# Mutations in a minibinder against a Chlorella leucine-rich repeat protein

The target was a leucine-rich repeat domain-containing protein from the Chlorella clade.

Target sequence, possibly a single domain: MERAASLPGGILSYVQGPLHYLDLGGIQRCSLADFGGAPELLAGITKLYASHSGLRSVEGLGRLPAVRWLYLDHNRLPEAELLRLPGVLAGVRLEALDVSGNPGCTPEVERRLLASGLLAQAEFFNGRRAPARAGQ

Starting binder sequence: MEKLWNIEVILRYKGKNTVIDDRLVSDKDKDRILEEVREEVLKERKEILKLEDAEGYSLIIAAYESESQ

Co-folded model of the target and the binder:
Amino acid sequence: MERAASLPGGILSYVQGPLHYLDLGGIQRCSLADFGGAPELLAGITKLYASHSGLRSVEGLGRLPAVRWLYLDHNRLPEAELLRLPGVLAGVRLEALDVSGNPGCTPEVERRLLASGLLAQAEFFNGRRAPARAGQ
Amino acid sequence: MEKLWNIEVILRYKGKNTVIDDRLVSDKDKDRILEEVREEVLKERKEILKLEDAEGYSLIIAAYESESQ
Repeated sequence: MERAASLPGGILSYVQGPLHYLDLGGIQRCSLADFGGAPELLAGITKLYASHSGLRSVEGLGRLPAVRWLYLDHNRLPEAELLRLPGVLAGVRLEALDVSGNPGCTPEVERRLLASGLLAQAEFFNGRRAPARAGQ
Repeated sequence: MEKLWNIEVILRYKGKNTVIDDRLVSDKDKDRILEEVREEVLKERKEILKLEDAEGYSLIIAAYESESQ
């Protein structure tokens, strides 16, 4: 009960079990730092949508050890925050990442993200098929 | 026993959360129904953006496995 109030707007108060899928799109002033309050409810999330959510930081995403599909498009993430993603999500291998529509999403940042371990097995990047890798 | 999933749409407005859609679905239907729900919510988000107080509204989708017996 009390842990349900740890996410933006207390949305977990209605959840009766571990989350699998969460779409926070369109939340104004969304902050992912609140993810730290309910780790057992977040451990099973494989797909997170936080498109158009005014995000300025990727802090908190490390609470999503099972995430494979991550949509952070159309936010306010600068280059420094986007480049934190491989470190914040250490040990995670994404199937899809979308960071398009962020001020930090430059060609250089895209190259660095694609070269990182985070996207080593990715099928999609920014809405397009990522370079295929044999045997993966 | 087949896994069952709750798929919820939650409206947040002025700090209050209200469940406006709550579906109990089979595991084999979960992904299809989630996509349908997401498509409906995306349309509703576009309508919300037309409101004078658009920043005060949020639509959230959550899916979780239902407690089995």

All structures and mutational effects described here were computed, and none was measured in an experiment.

## Trial 1: E67G

The binder mutation E67G was predicted to be tolerated, faring about as well as the starting design. E67 lay in a loop and had no lasting contact with the target, so there was probably little to lose, although the glycine variant's placement was uncertain. The starting design remained the template, the best design so far and the basis for the next trial.

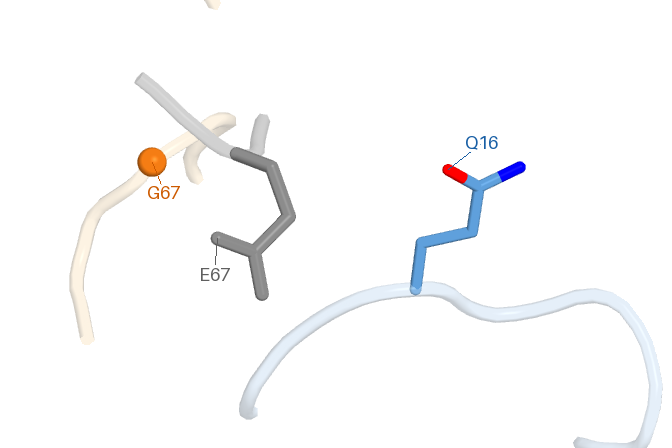
E67G is shown with target Q16, with the old side chain in gray, the new residue in orange and the target in blue. Each close-up shows one of several predicted models, with close polar atoms joined by dashes; a bond that most other predictions lack is treated as absent in the text.

## Trial 2: L34I, R45K and I60A

Together, L34I, R45K and I60A gave a poorer predicted binder and were discarded. In the binder's helix, L34 had rested against target Y21, while R45 formed a salt bridge with target D23 and a hydrogen bond to the backbone of target G25. In its third strand, I60 had nestled against target I11, L24 and I27. The variant could not be placed reliably, and the trial did not separate the mutations' effects.

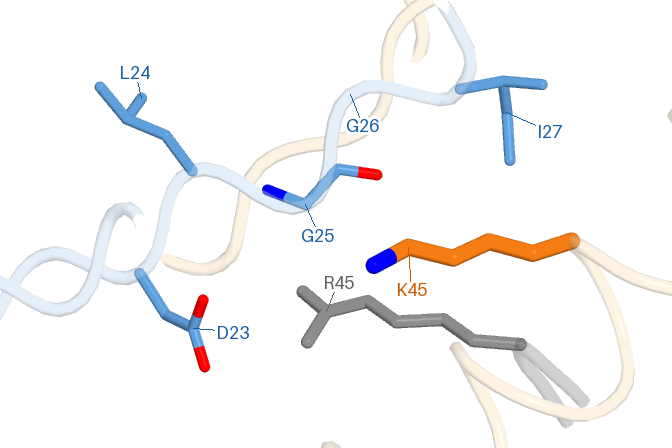
R45K is shown with target D23 through I27.

## Trial 3: R38A

Predicted affinity fell with R38A. In the template, this helix arginine formed a salt bridge with target D23 and lay against target Y49. No dependable complex emerged for the variant, but alanine has neither the charge nor the reach for those contacts, which plausibly explained the loss. R38 was kept.

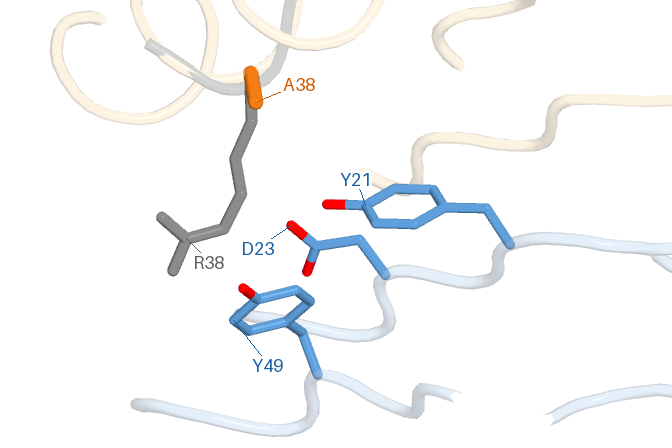
R38A is shown with target Y21, D23 and Y49.

## Trial 4: R45K

The variant carrying R45K alone was predicted to bind worse, and the template was unchanged. Lysine preserved the positive charge, yet the binding mode became uncertain. Arginine's broad guanidinium group can donate hydrogen bonds in several directions, and was probably better able to engage target D23 and the G25 backbone at once.

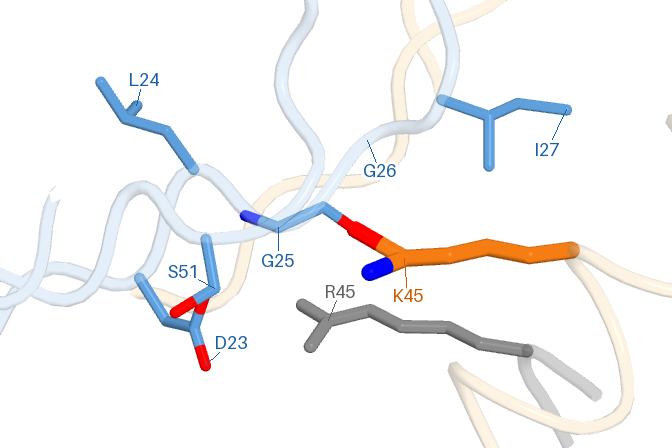
R45K appears with target D23 through I27 and S51.

## Trial 5: R45H

R45H was predicted to be damaging and was set aside. Histidine is shorter than arginine and mostly uncharged at neutral pH, so it was unlikely to replace the salt bridge to target D23. Its own contacts could not be established.

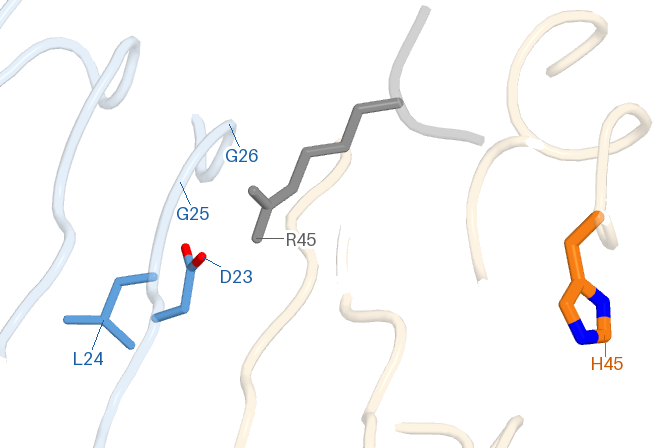
R45H is overlaid on the template's pose beside target D23 through G26.

## Trial 6: N17A

Predicted affinity rose with N17A, in the binder's second strand. Asparagine had hydrogen-bonded to the backbone of target G9. Alanine gave up that bond but kept both the packing against target Y14 and the backbone hydrogen bond to it. No new contact accounted for the gain, although the lost bond may not have repaid the cost of removing water from a polar amide. The N17A variant became the template.

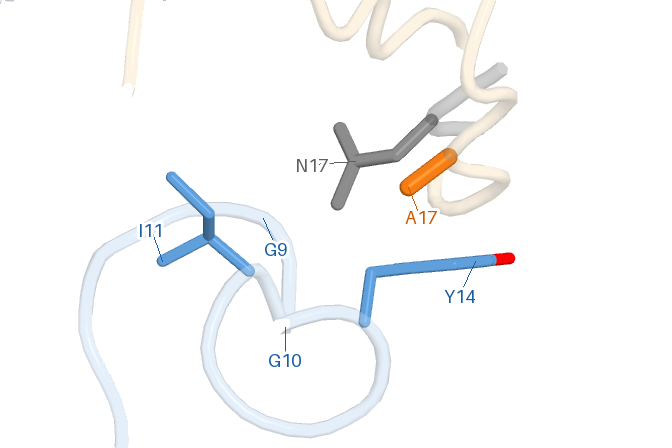
N17A is shown with target G9, G10, I11 and Y14.

## Trial 7: A63F

A63F produced a much poorer predicted binder and was rejected. A63, in the third strand, made backbone-to-backbone hydrogen bonds with target H20 and Y21 and sat against Y21. Such strand pairing holds the chains close together, so a phenyl ring may have had no room, though the variant yielded no trustworthy structure to confirm this.

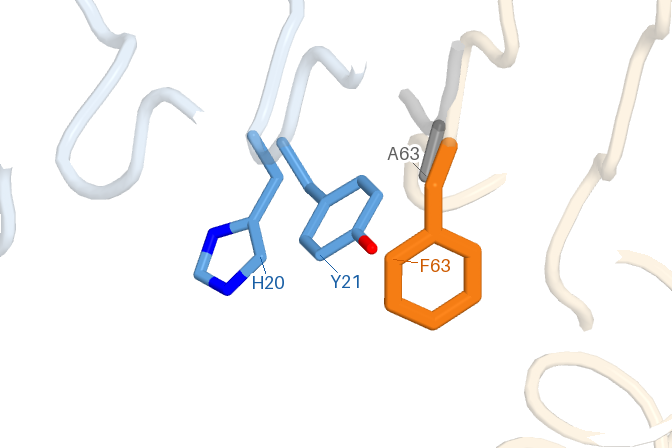
A63F is shown with target H20 and Y21.

## Trial 8: K30Y

With K30Y, the design was predicted to bind far better. The helix lysine had only grazed target H20, whereas tyrosine both lay against it and formed a hydrogen bond with it. A rigid aromatic ring bearing a hydroxyl probably suited histidine's flat, polar ring better than a flexible, charged chain did. K30Y joined N17A in the template.

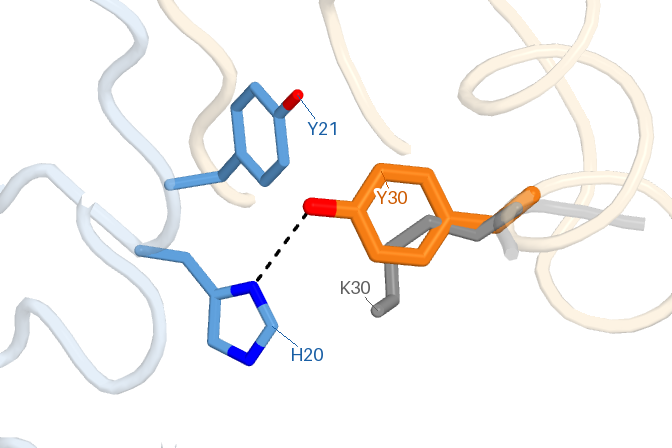
K30Y appears beside target H20 and Y21.

## Trial 9: A63T

Predicted affinity fell sharply with A63T, so alanine stayed. The pairing with target H20 and Y21 could no longer be modelled with confidence. Threonine is much smaller than phenylalanine and normally favors strands, but it branches next to the backbone. Both results suggested that little more than a methyl group fitted here.

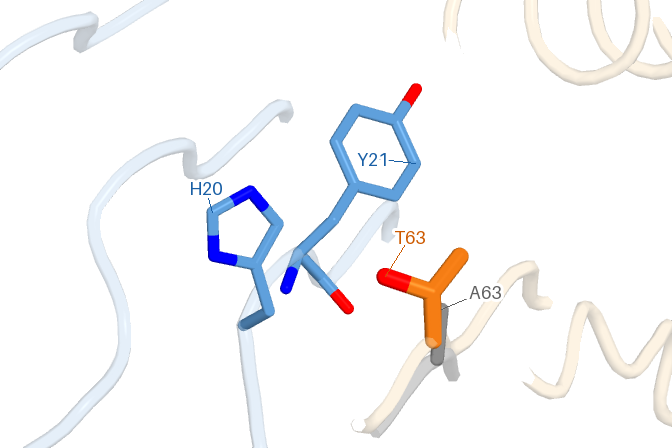
A63T is shown with target H20 and Y21.

## Trial 10: G15S, Y57N and I61Y

The combination of G15S, Y57N and I61Y was predicted to be severely damaging and was dropped. The binder's loop residue G15 had only brushed target A5, and Y57, in the third strand, had no persistent target contact. I61, further along that strand, had touched target Y21 and D23 and paired with the D23 backbone. Crowding by Y61 was therefore a plausible cause, but the complex was unresolved and no mutation was tested alone.

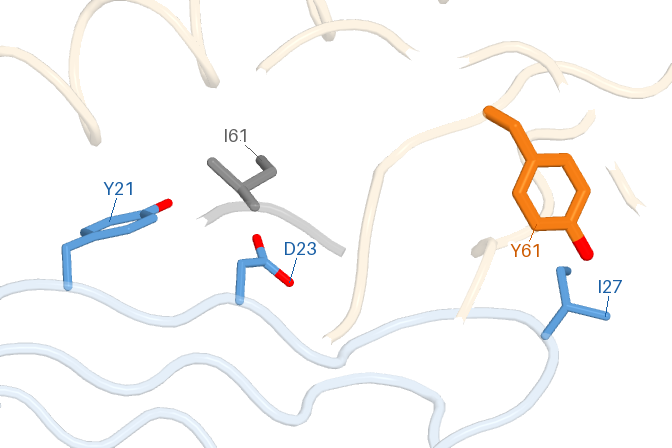
I61Y is overlaid on the template's pose with target Y21, D23 and I27.

## Trial 11: L34H

The L34H variant was predicted to bind much worse, and leucine was retained. L34 had offered a nonpolar surface to the ring of target Y21. Histidine, flatter and more polar, probably matched that surface poorly, although its position could not be determined.

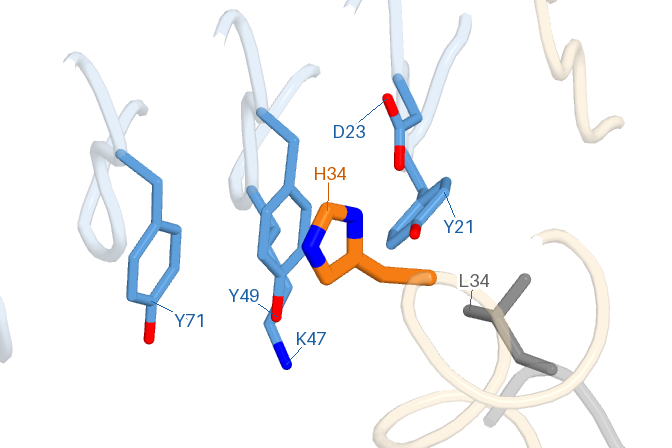
L34H is overlaid on the template's pose with target Y21, D23, K47, Y49 and Y71.

## Trial 12: G56I

G56I caused a large fall in predicted affinity and was not adopted. This loop glycine had no stable target contact and the variant had no reliable binding mode, so contacts did not explain the result. Glycine can adopt backbone angles that are unfavorable for isoleucine, and the loop leading into the third strand may have needed that freedom.

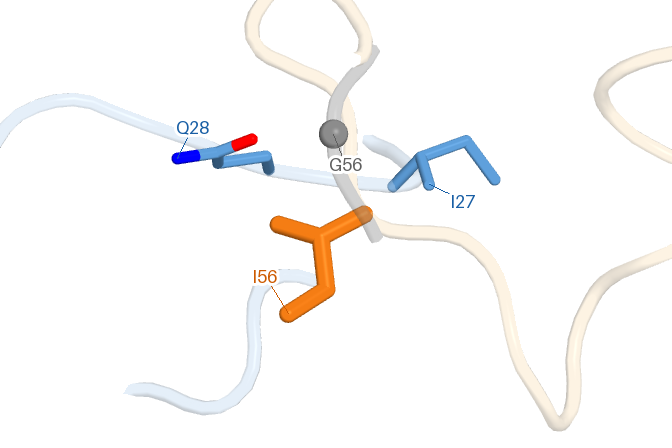
G56I is superimposed on the template's pose with target I27 and Q28.

## Trial 13: Y30F, R45M and A54V

Combining Y30F, R45M and A54V gave a far poorer predicted binder, leaving the template as it was. Phenylalanine lacked the hydroxyl available to bond with target H20, and methionine lacked the charge that paired with target D23. A54, in a binder loop, had no regular partner on the target. Either polar loss could have mattered, but with simultaneous mutations and an uncertain complex the cause could not be assigned.

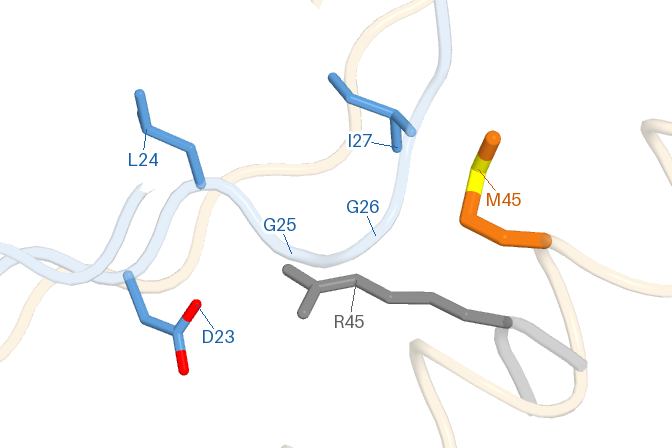
R45M is shown with target D23 through I27.

## Trial 14: R45W

R45W was predicted to be highly damaging, and R45 stayed. Tryptophan offered bulk but no charge for target D23, and the variant found no convincing placement. Taken with lysine and histidine, it suggested that the site formed by target D23 and G25 needed arginine's charge, length and hydrogen-bonding geometry together.

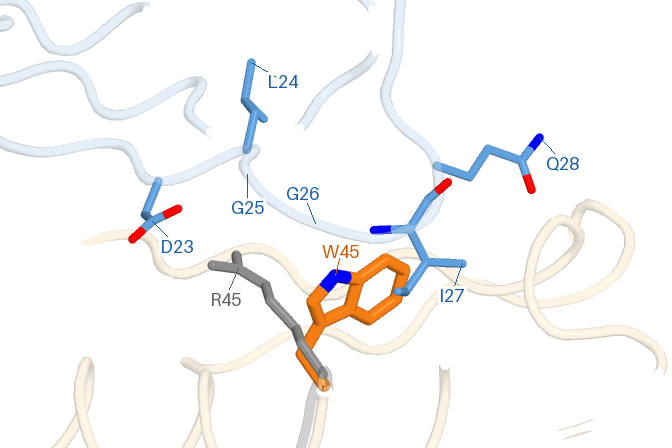
R45W is overlaid on the template's pose beside target D23 through Q28.

## Trial 15: L34N

Predicted affinity dropped steeply with L34N, which was discarded. Asparagine resembles leucine in outline but ends in a polar amide. Although its contacts were uncertain, the result agreed with L34H in suggesting that target Y21 favored a hydrophobic neighbor on the helix.

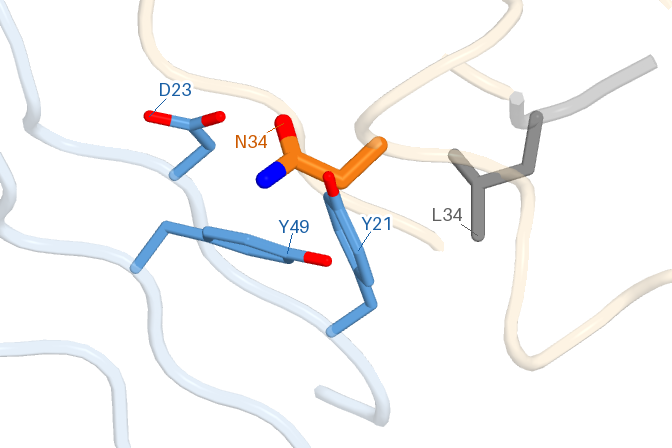
L34N is superimposed on the template's pose with target Y21, D23 and Y49.

## Trial 16: Y30S

The Y30S variant was a much poorer predicted binder, so tyrosine remained. Serine kept a hydroxyl but was probably too short to bring it to target H20, and it had no ring to lay against the histidine. No well-defined complex was obtained.

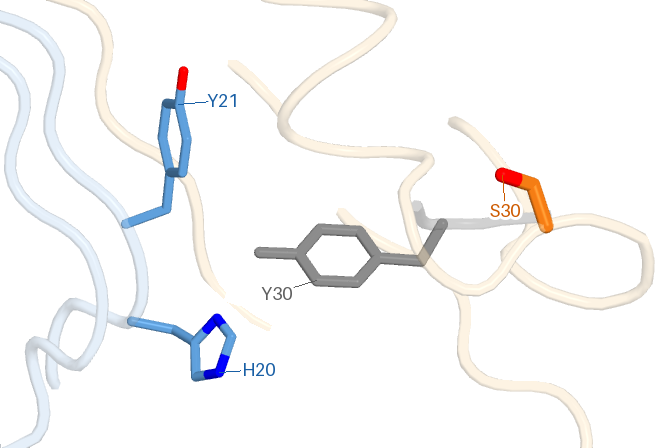
Y30S is overlaid on the template's pose with target H20 and Y21.

## Trial 17: V19L

V19L, in the second strand, was predicted to be advantageous. Leucine lay against target Y14, as valine had, but new contacts appeared elsewhere. Binder E8 and I10, in the first strand, now also met Y14, and binder Y64 gained a hydrogen bond to the backbone of target Q16. The longer side chain may have helped the sheet settle around the target helix. V19L was carried forward with N17A and K30Y.

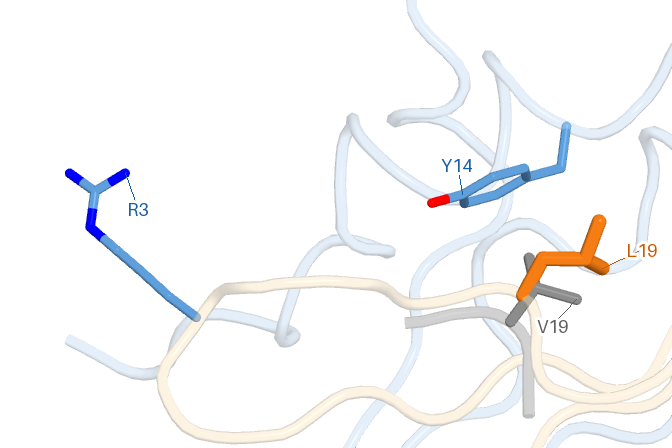
V19L is shown with target R3 and Y14.

## Trial 18: R12V, A17Y and S68Q

With R12V, A17Y and S68Q together, predicted affinity rose, and all three entered the template. Y17 kept alanine's contact with target G10 and its backbone hydrogen bond to target Y14, while also reaching target A5 and L7. R12, in the first strand, had by then only a glancing contact with target P8, and V12 made no consistent contact. Neither serine nor glutamine at loop position 68 engaged the target steadily.

Elsewhere, binder I10 lost its contact with target I11, and binder Y64 its contact with target G17. The tyrosine's added nonpolar packing may have outweighed these losses, but its contribution was not isolated.

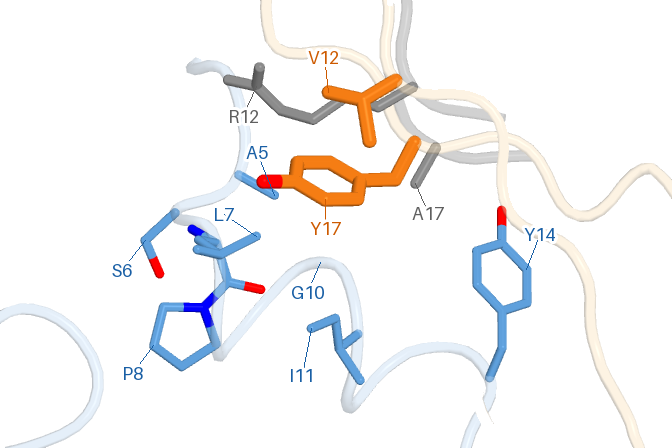
A17Y and R12V are shown with target residues including A5, L7, P8, G10 and Y14.

## Trial 19: Y30L

The Y30L variant was predicted to bind far worse and was not kept. Leucine scarcely reached target H20, losing both the hydrogen bond and the close packing of tyrosine. Binder Y64 regained contact with target G17, which evidently did not compensate. Hydrophobicity alone seemed no more sufficient at position 30 than serine's hydroxyl had been.

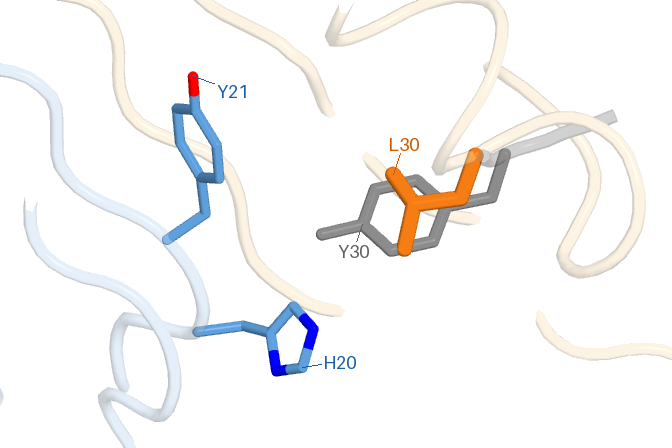
Y30L is shown with target H20 and Y21.

## The design with R12V, N17Y, V19L, K30Y and S68Q

The best design was the template from trial 18, a far better predicted binder than the starting design, with a confidently modelled interface. Its position 17 had passed from asparagine through alanine to tyrosine.

Final binder sequence: MEKLWNIEVILVYKGKYTLIDDRLVSDKDYDRILEEVREEVLKERKEILKLEDAEGYSLIIAAYESEQQ

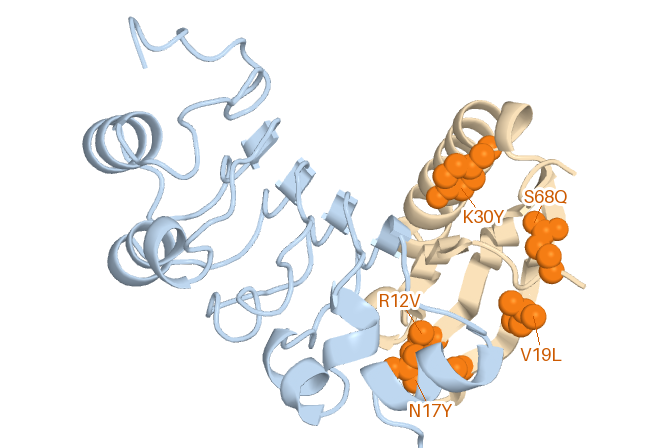
The whole final complex is shown with the target in pale blue, the binder in pale orange and the side chains that differ from the start as orange spheres.

## What the predictions favored against this target

The modelled interface rested on backbone pairing of binder I61 and A63 with target H20, Y21 and D23. The predictions favored a very small side chain at 63, where phenylalanine and threonine were both very costly. On either side, binder I60 covered hydrophobic target I11, L24 and I27, and binder Y64 met target V15, Q16 and L19, although neither position was varied alone.

Along the binder's helix, the predictions favored tyrosine at 30 for target H20, nonpolar leucine at 34 for target Y21, and arginine at 45 for target D23 and G25. Arginine was also preferred to alanine at 38, though in the final model it retained only its packing against target Y49. On the second strand, leucine at 19 suited target Y14, and tyrosine at 17, tested only alongside other mutations, extended the interface to target A5 and L7.

The predictions argued against enlarging A63, making position 34 polar, shortening R38 to alanine, giving up the tyrosine ring at 30, or replacing R45 even with lysine. They also disfavored a bulky, branched residue in place of G56, even though that glycine had no steady hold on the target.